# Antibody design review: putative mutator protein MutT4

The target is the putative mutator protein MutT4 from Clostridiaceae: MKIAAMGIVVKDHQVLLVNRKWYPKLWSPPGGFVDAGETVEQAVYREVWEETGVVCKVMGKIHELVYEDSHVIIYACLYLSGELQCSFESFEVRWFEIDCLPSPLSPDIAVFEKALRTIQDIANP

The starting Fv, with heavy (H:) and light (L:) chains each numbered sequentially: VH: EVQLVQSGAEVKKPGSSVKVSCKASGYSFTTVFFHWVRQAPGQGLEWIGEIFQNGDYTNYNQKFKDRATLTVDKSTSTAYMELSSLRSEDTAVYYCARYSILHSFFDQTLIWGQGTLVTVSS VL: DIQMTQSPSSVSASVGDRVTITCKASQGIDDDLAWYQQKPGKSPKLLIYADNRLASGVPSRFSDSGSGTDFTLTISSLQPEDFATYFCQQEDQDPLTFGGGTKVEIK

In silico complex, binder last:
């Protein structure tokens, strides 16, 4: 079973999303498969940087699921620095306010809300 | 492992409405688009529209926008297509299809229902 | 609407033959094209989508090529189970539109 990882990067009340190139169009967090020799957290850090130009701190696992033959793990991530830039042709990368998320969107909005709460709890212990 | 099972064939009079159901069974994933496509006897395929289960997003072929209504019951994993003001040219097999998609780095999965014959005759 | 024109409308071929089906879009579709196989009385089955990606379980004898407006589905060595009608579909712009179909018959 392959392992895939995604990072919901939180900056204030915003989350970082990327959009699919091919039909169907879908907004989702940056992510990808875990490479040989890296941890899941390292994969999240790398994929967020590669896809968006953002440097983040990988915090806590907030969700997991099985999709086809892959185990998918989703982390809450804290924005540290970086200007947005697309790493792939035709990906669109944007910050969205948590109360104004786009559609269609994956995963469910509750997962994004959990990411926000996780980061806010860390910032305001 | 997901299967789509559509409601049975229907015979309708011109001017009436039909509502076709499409139930997903097996493992259900929350990131899903349902599409509706029809095929008149001996002819090609025509896209009616799509509905996103999680975001209340719908998108219709303008040809059908005034007569078609797409809905989803997430609790039962069932999509519905209602077509009103039926005419004889609406006689077709109506298919639902389901894209399952999570992120750009995954390939999408597309499965089709078995089709529902709707016959419109006076 | 983007019109999808398929040719030929039918082809007769023998097992082992190379079969080529073309699909032309009335305007550019950014390579967002799918190919479907449909057998009599059955729903369509996805063969190829997006940029030459084979759907799961589809044999490697199926391939497509082309870009912009002109696309080709190739069956490199026709098998008995390949009797079917084949459709292209553009997925670039609403409404999504299909070609008229190509019926592949075995001699």
């Amino acid at each position: 079973m392959k392992i895939a990882a995604m990072g919901i990067v939180v900056k204030d009340h915003q989350v970082l999303l990327v959009n699919r190139k091919w039909y169907p169009k879908l907004w989702s967090p940056p992510g990808g498969f875990v490479d040989a020799g890296e941890t899941v957290e390292q994969a999240v850090y790398r994929e967020v940087w590669e896809e968006t130009g953002v440097v983040c701190k990988v915090m806590g696992k907030i969700h997991e699921l099985v999709y086809e033959d892959s185990h998918v793990i989703i982390y809450a991530c804290l924005y540290l620095s970086g200007e947005l830039q697309c790493s792939f042709e035709s990906f669109e990368v944007r910050w969205f306010e948590i109360d104004c998320l786009p559609s269609p969107l994956s995963p469910d909005i509750a997962v994004f809300e959990k990411a926000l709460r996780t980061i806010q709890d860390i910032a305001n212990p | 492992e997901v299967q789509l099972v559509q409601s049975g064939a229907e015979v309708k009079k011109p001017g009436s409405s039909v509502k076709v159901s499409c139930k997903a069974s097996g493992y259900s994933f929350t990131t899903v688009f349902f599409h509706w496509v029809r095929q008149a006897p001996g002819q090609g395929l025509e896209w009616i529209g799509e509905i996103f289960q999680n975001g209340d997003y719908t998108n219709y072929n303008q040809k059908f926008k005034d007569r078609a209504t797409l809905t989803v019951d997430k609790s039962t994993s069932t999509a519905y297509m209602e077509l009103s003001s039926l005419r004889s040219e609406d006689t077709a097999v109506y298919y639902c299809a389901r894209y399952s998609i999570l992120h750009s780095f995954f390939d999408q999965t597309l499965i089709w229902g078995q089709g529902t014959l709707v016959t419109v005759s006076s | 609407d983007i019109q999808m024109t398929q040719s030929p409308s039918s082809v007769s071929a023998s097992v082992g033959d190379r079969v080529t089906i073309t699909c032309k879009a009335s305007q550019g579709i950014d390579d967002d094209l799918a190919w479907y196989q449909q057998k009599p009385g059955k729903s369509p089955k996805l063969l190829i989508y997006a940029d030459n990606r084979l759907a799961s379980g589809v044999p490697s004898r199926f391939s497509d090529s082309g870009s912009g407006t002109d696309f080709t589905l190739t069956i490199s060595s026709l098998q008995p189970e390949d009797f079917a009608t084949y459709f292209c579909q553009q997925e670039d712009q609403d409404p999504l539109t299909f070609g008229g179909g190509t019926k592949v018959e075995i001699k």

Every structure here is predicted, and every binding outcome is computed rather than measured.

## CDR-H3 and the target's strands

The first design combines H:S104F and H:T109R in CDR-H3, and computed binding is about unchanged. The pose shifts: H:F104 leaves the serine's place beside target R20 and F91 for A4, M6 and G31–F33 (unprefixed residues are the target's). H:F105 already uses that surface and loses A4, so the rings may compete. H:R109 trades a hydrogen bond to E68 for a salt bridge with D69. The starting design remains the baseline.

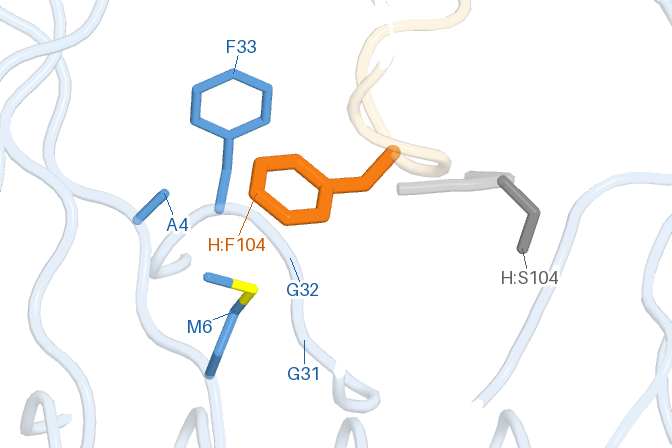
H:S104F near target A4, M6 and G31–F33, with the old binder laid onto the new pose, the old side chain gray, the new one orange and target residues blue. These views use one predicted model apiece and draw its polar contacts as dashes; some don't hold up in repeat predictions, and the text doesn't count them.

With H:I101V, H:H103T and L:E91L, computed binding goes up. H:V101 keeps L26 and exchanges R20 for P24. H:T103 retains M6 but gives up S28 and the hydrogen bond to the P29 backbone. In CDR-L3, L:L91 meets Y23 as the glutamate did, perhaps suiting the ring better without a charge. No mutation can be credited alone, and all three enter the baseline.

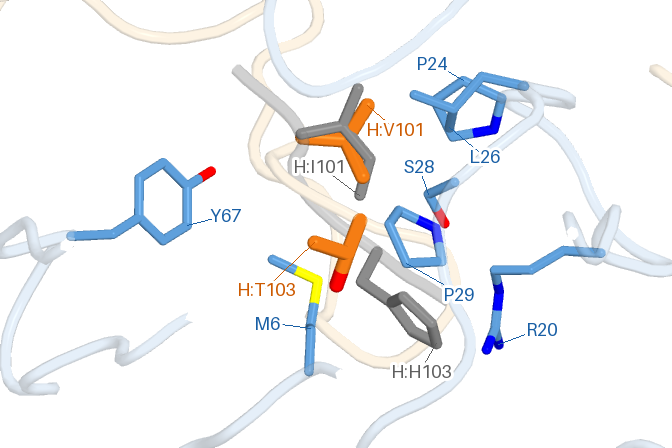
H:H103T and H:I101V among target M6, R20, P24, L26, S28 and P29.

Pairing H:S100V with H:V101W gives a poorer predicted binder. Valine still touches Y67 but lacks the hydroxyl for serine's hydrogen bond. The tryptophan adds R20 to its neighbours P24 and L26, while H:Y99 loses P24. The missing bond or crowding by the indole could be responsible; neither mutation is kept.

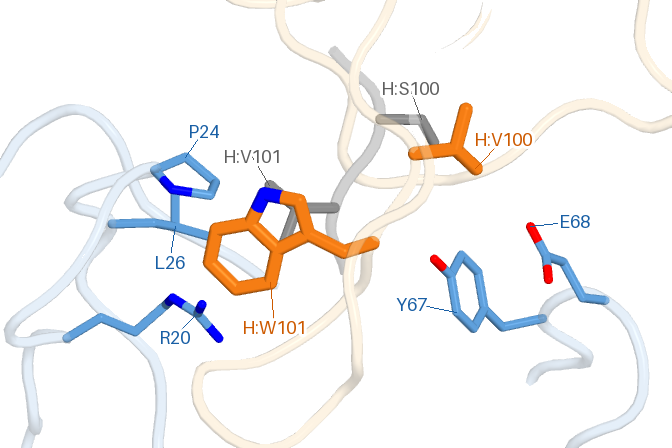
H:V101W and H:S100V beside target R20, P24, L26 and Y67.

## Around the target's W22–P24 loop

For L:D51W with L:L91I, the predicted effect is negative. In CDR-L2, tryptophan reaches only W22, as aspartate did. L:I91 replaces packing against Y23 with a bond between backbones, and L:D32 loses its own hydrogen bond to the Y23 backbone. The pair may unsettle the fit around this loop, and the baseline stands.

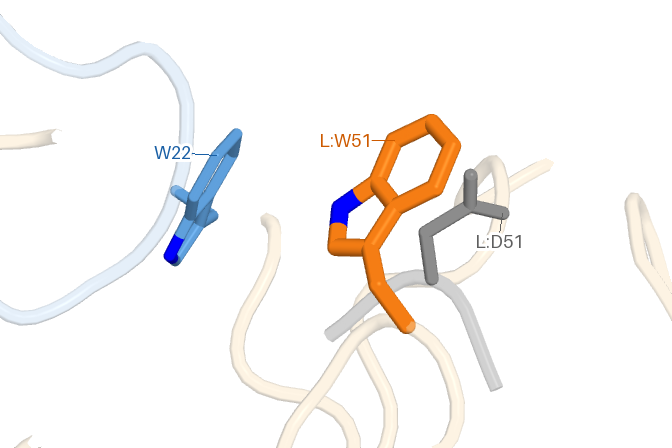
L:D51W next to target W22.

The next design carries H:F33L and H:T103I, and computed binding goes down. The CDR-H1 phenylalanine spans P24 and P104, on separate target loops, whereas leucine touches only Y23. H:I103 finds no partner beyond M6, and neighbouring H:S104 loses its backbone bond to S28. Either change could carry the cost, and both are dropped.

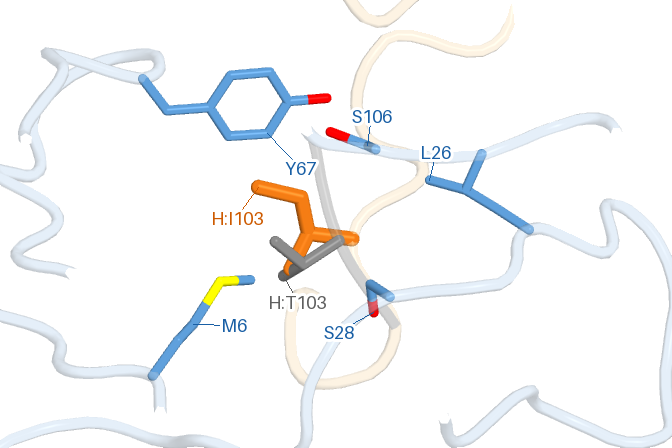
H:T103I with target M6, L26, S28, Y67 and S106.

## The site around target R20, S28 and E51

H:S104H with H:L110A makes a better predicted binder. Serine offers contact with R20 and a backbone bond to S28. Histidine keeps these, extends to V18, P30 and F91, and hydrogen-bonds to S28 and the helix residue E51. Its polar ring plausibly fills space while satisfying those partners. H:110 has no steady target contact before or after, though an indirect effect is possible. Both mutations join the baseline.

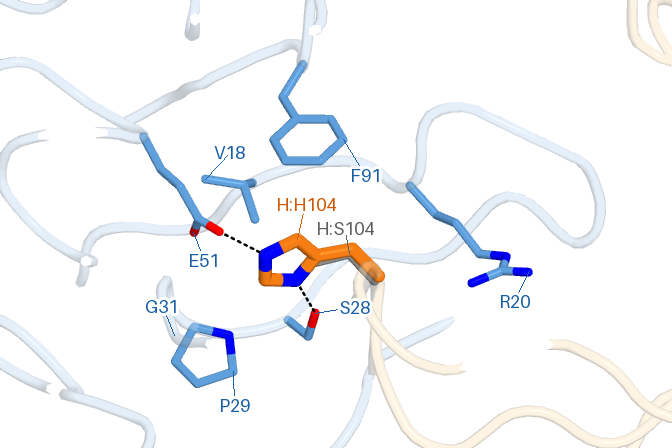
H:S104H among target V18, R20, S28, E51 and F91.

Computed binding goes down sharply with H:V101E and L:D32I. The glutamate gains a salt bridge with R20, but H:H104 stops resting against that arginine. In CDR-L1, isoleucine keeps W22 and loses Y23, including the hydrogen bond to its backbone, which a hydrocarbon side chain cannot make. The new charge pair apparently cannot offset these losses, and the baseline holds.

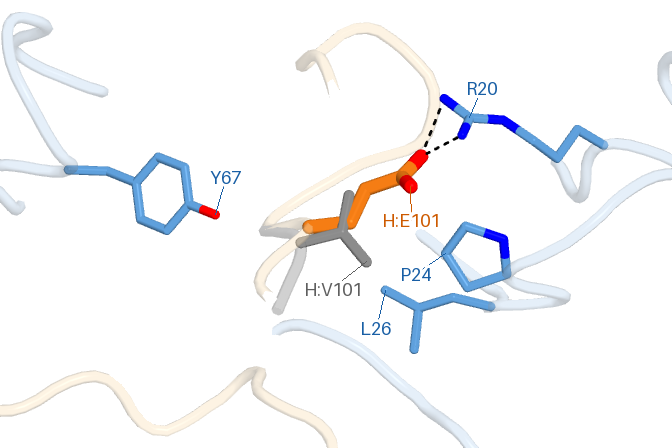
H:V101E beside target R20, P24, L26 and Y67.

Together, H:F29N and H:T103H have a negative predicted effect. H:N29 grazes V66, where phenylalanine had no steady contact. H:H103 adds P29 and P30 but loses threonine's backbone bond to R20, while H:L102 loses L65 and its bond to S106. The larger ring may gain contacts at its neighbours' expense. Neither mutation carries forward.

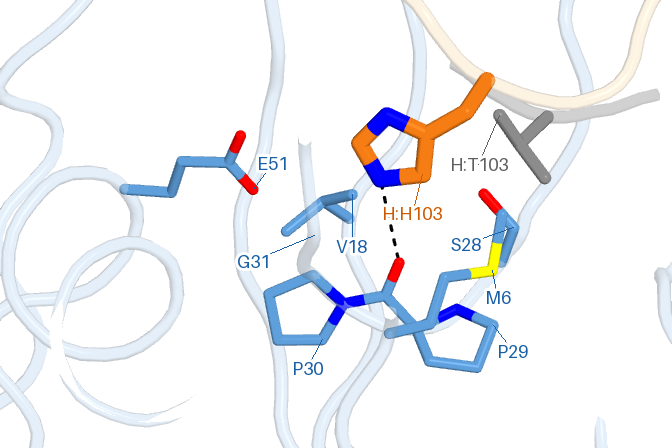
H:T103H near target M6, S28, P29 and P30.

The design with H:L102F, H:H104D and H:D107E is a far poorer predicted binder. H:D104 forms a salt bridge with R20, but sheds histidine's hydrogen bonds and puts a negative charge near E51, a likely source of repulsion. H:F102 keeps Y67 and V72 while exchanging L65 for M6, and H:E107 loses a marginal contact with R20. All three are discarded.

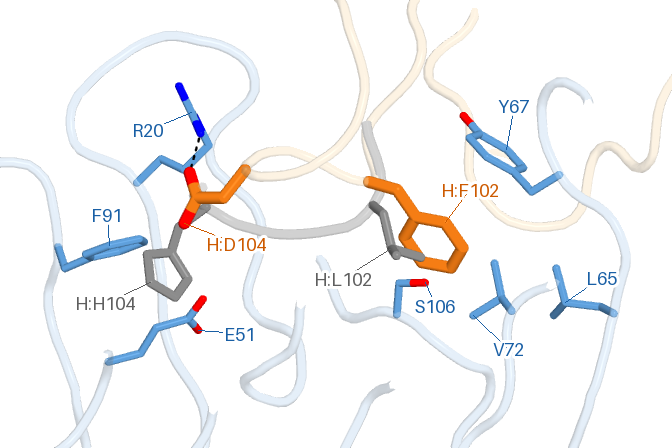
H:H104D and H:L102F near target R20, E51, Y67 and V72, with the old binder laid onto the new pose.

## The target's A4, M6 and G31–F33 surface

H:F105L alone sends computed binding down steeply. Phenylalanine covers A4, M6, G31, G32 and F33, while leucine reaches only the glycines, and H:H104 loses its backbone bond to R20. Glycines leave the strand backbone exposed, which probably suits a broad, flat ring better than a branched chain. The baseline keeps phenylalanine.

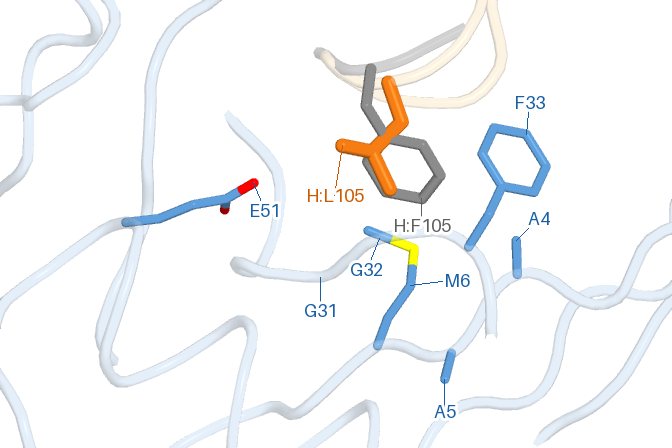
H:F105L against target A4, M6 and G31–F33.

Combining H:Y57V, H:H104F and H:F105L has a strongly negative predicted effect. H:F104 cannot make histidine's side-chain hydrogen bonds and moves from the E51 site onto A4, M6 and the glycines, while H:L105 lies against F33 and Y67. H:V57 retains tyrosine's contact with P104. A ring supplied from the adjacent position does not appear to rescue this arrangement, and the baseline is retained.

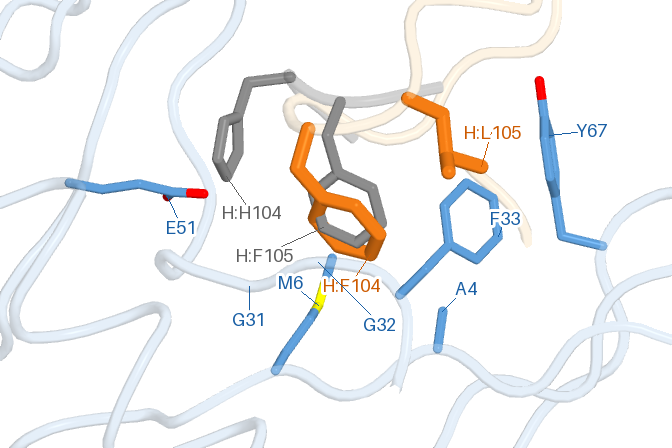
H:H104F and H:F105L with target A4, M6, G31–F33, E51 and Y67.

## The target's S103–S106 and L26–P29 loops

With H:F52Y alone in CDR-H2, computed binding goes up. Either ring rests on P104; elsewhere, H:V101 regains L26 and H:T31 loses its hydrogen bond to S106. The added hydroxyl shows no bond to the target, so the contacts do not clearly explain the gain. Tyrosine enters the baseline.

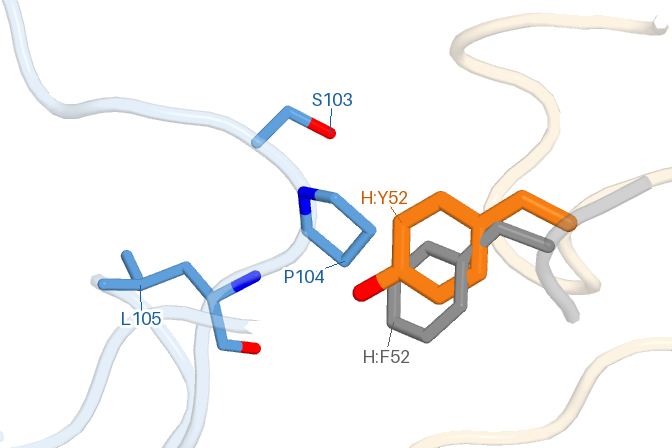
H:F52Y beside target S103, P104 and L105.

H:F29S with H:T103H yields a much poorer predicted binder. Serine picks up Y67, and histidine adds P29 and a hydrogen bond to S28. However, the backbone bonds from H:103 to R20 and from H:H104 to S28 disappear. Histidine again seems to disturb its neighbours, though both returns to it also change H:F29. The baseline stays.

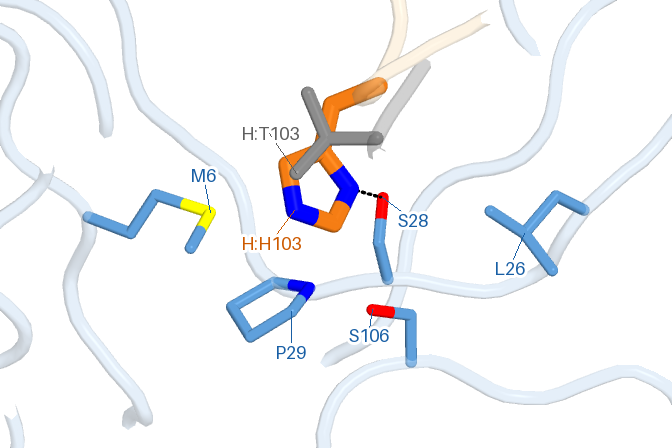
H:T103H among target M6, L26, S28, P29 and S106.

## The target's Y67–V72 edge

The predicted effect of H:Q108L with H:T109R is positive. Arginine turns threonine's faint contact with E68 into packing and a salt bridge. Leucine only brushes R20, Y23 and P24, where glutamine lay against P24. Charge pairing is a plausible contributor, but the mutations are not tested separately. Both join the baseline.

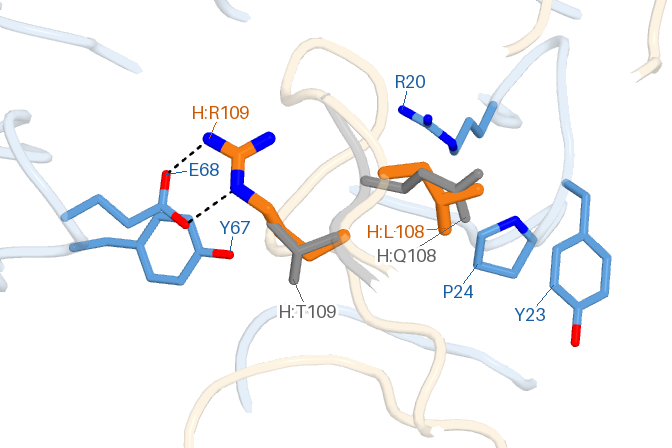
H:Q108L and H:T109R with target R20, Y23, P24 and E68.

H:F106M with H:R109Q leaves computed binding about level. Methionine keeps F33, Y67 and the backbone bond to R20, but loses A4, S70 and V72. Glutamine touches E68 without a salt bridge. These losses do not explain the even result, and they caution against treating the bridge as essential. The baseline is unchanged.

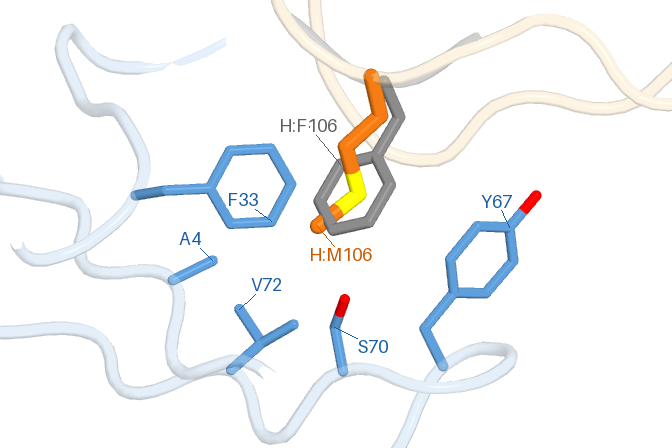
H:F106M near target A4, F33, Y67, S70 and V72.

## The whole interface

The best design carries H:F52Y, H:I101V, H:H103T, H:S104H, H:Q108L, H:T109R, H:L110A and L:E91L. It is a far better predicted binder than the start, with a confidently modelled interface: VH: EVQLVQSGAEVKKPGSSVKVSCKASGYSFTTVFFHWVRQAPGQGLEWIGEIYQNGDYTNYNQKFKDRATLTVDKSTSTAYMELSSLRSEDTAVYYCARYSVLTHFFDLRAIWGQGTLVTVSS VL: DIQMTQSPSSVSASVGDRVTITCKASQGIDDDLAWYQQKPGKSPKLLIYADNRLASGVPSRFSDSGSGTDFTLTISSLQPEDFATYFCQQLDQDPLTFGGGTKVEIK

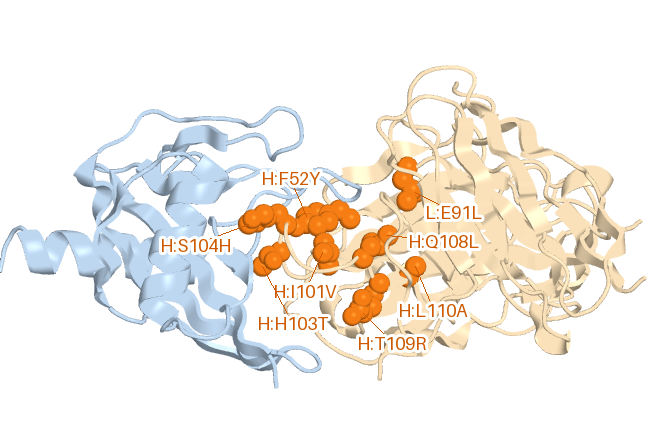
The final complex, with the target pale blue, the binder pale orange and side chains that differ from the start as orange spheres.

The predictions favor an interface centred on CDR-H3, with phenylalanine at H:105 covering A4, M6 and G31–F33, and histidine at H:104 bonding to S28 and E51. Beside them, they favor valine at H:101, leucine at H:102 and threonine at H:103, although that evidence comes from combined mutations. H:106 and H:109 look more tolerant, accepting methionine and glutamine together in place of phenylalanine and arginine.

Around this centre, the favored arrangement places H:Y52 on P104, H:F33 between P24 and P104, and L:L91 against Y23, with H:H35, H:E50 and L:D32 supplying hydrogen bonds to that target tyrosine.

The predictions argue most directly against leucine at H:105. They also disfavor designs that replace H:H104 with aspartate or phenylalanine, put tryptophan or glutamate at H:101, enlarge H:T103, or remove the polar side chain of L:D32. Both designs that add a salt bridge to R20 have much lower computed binding, so preserving the packing and hydrogen bonds around that arginine appears more useful than pairing its charge.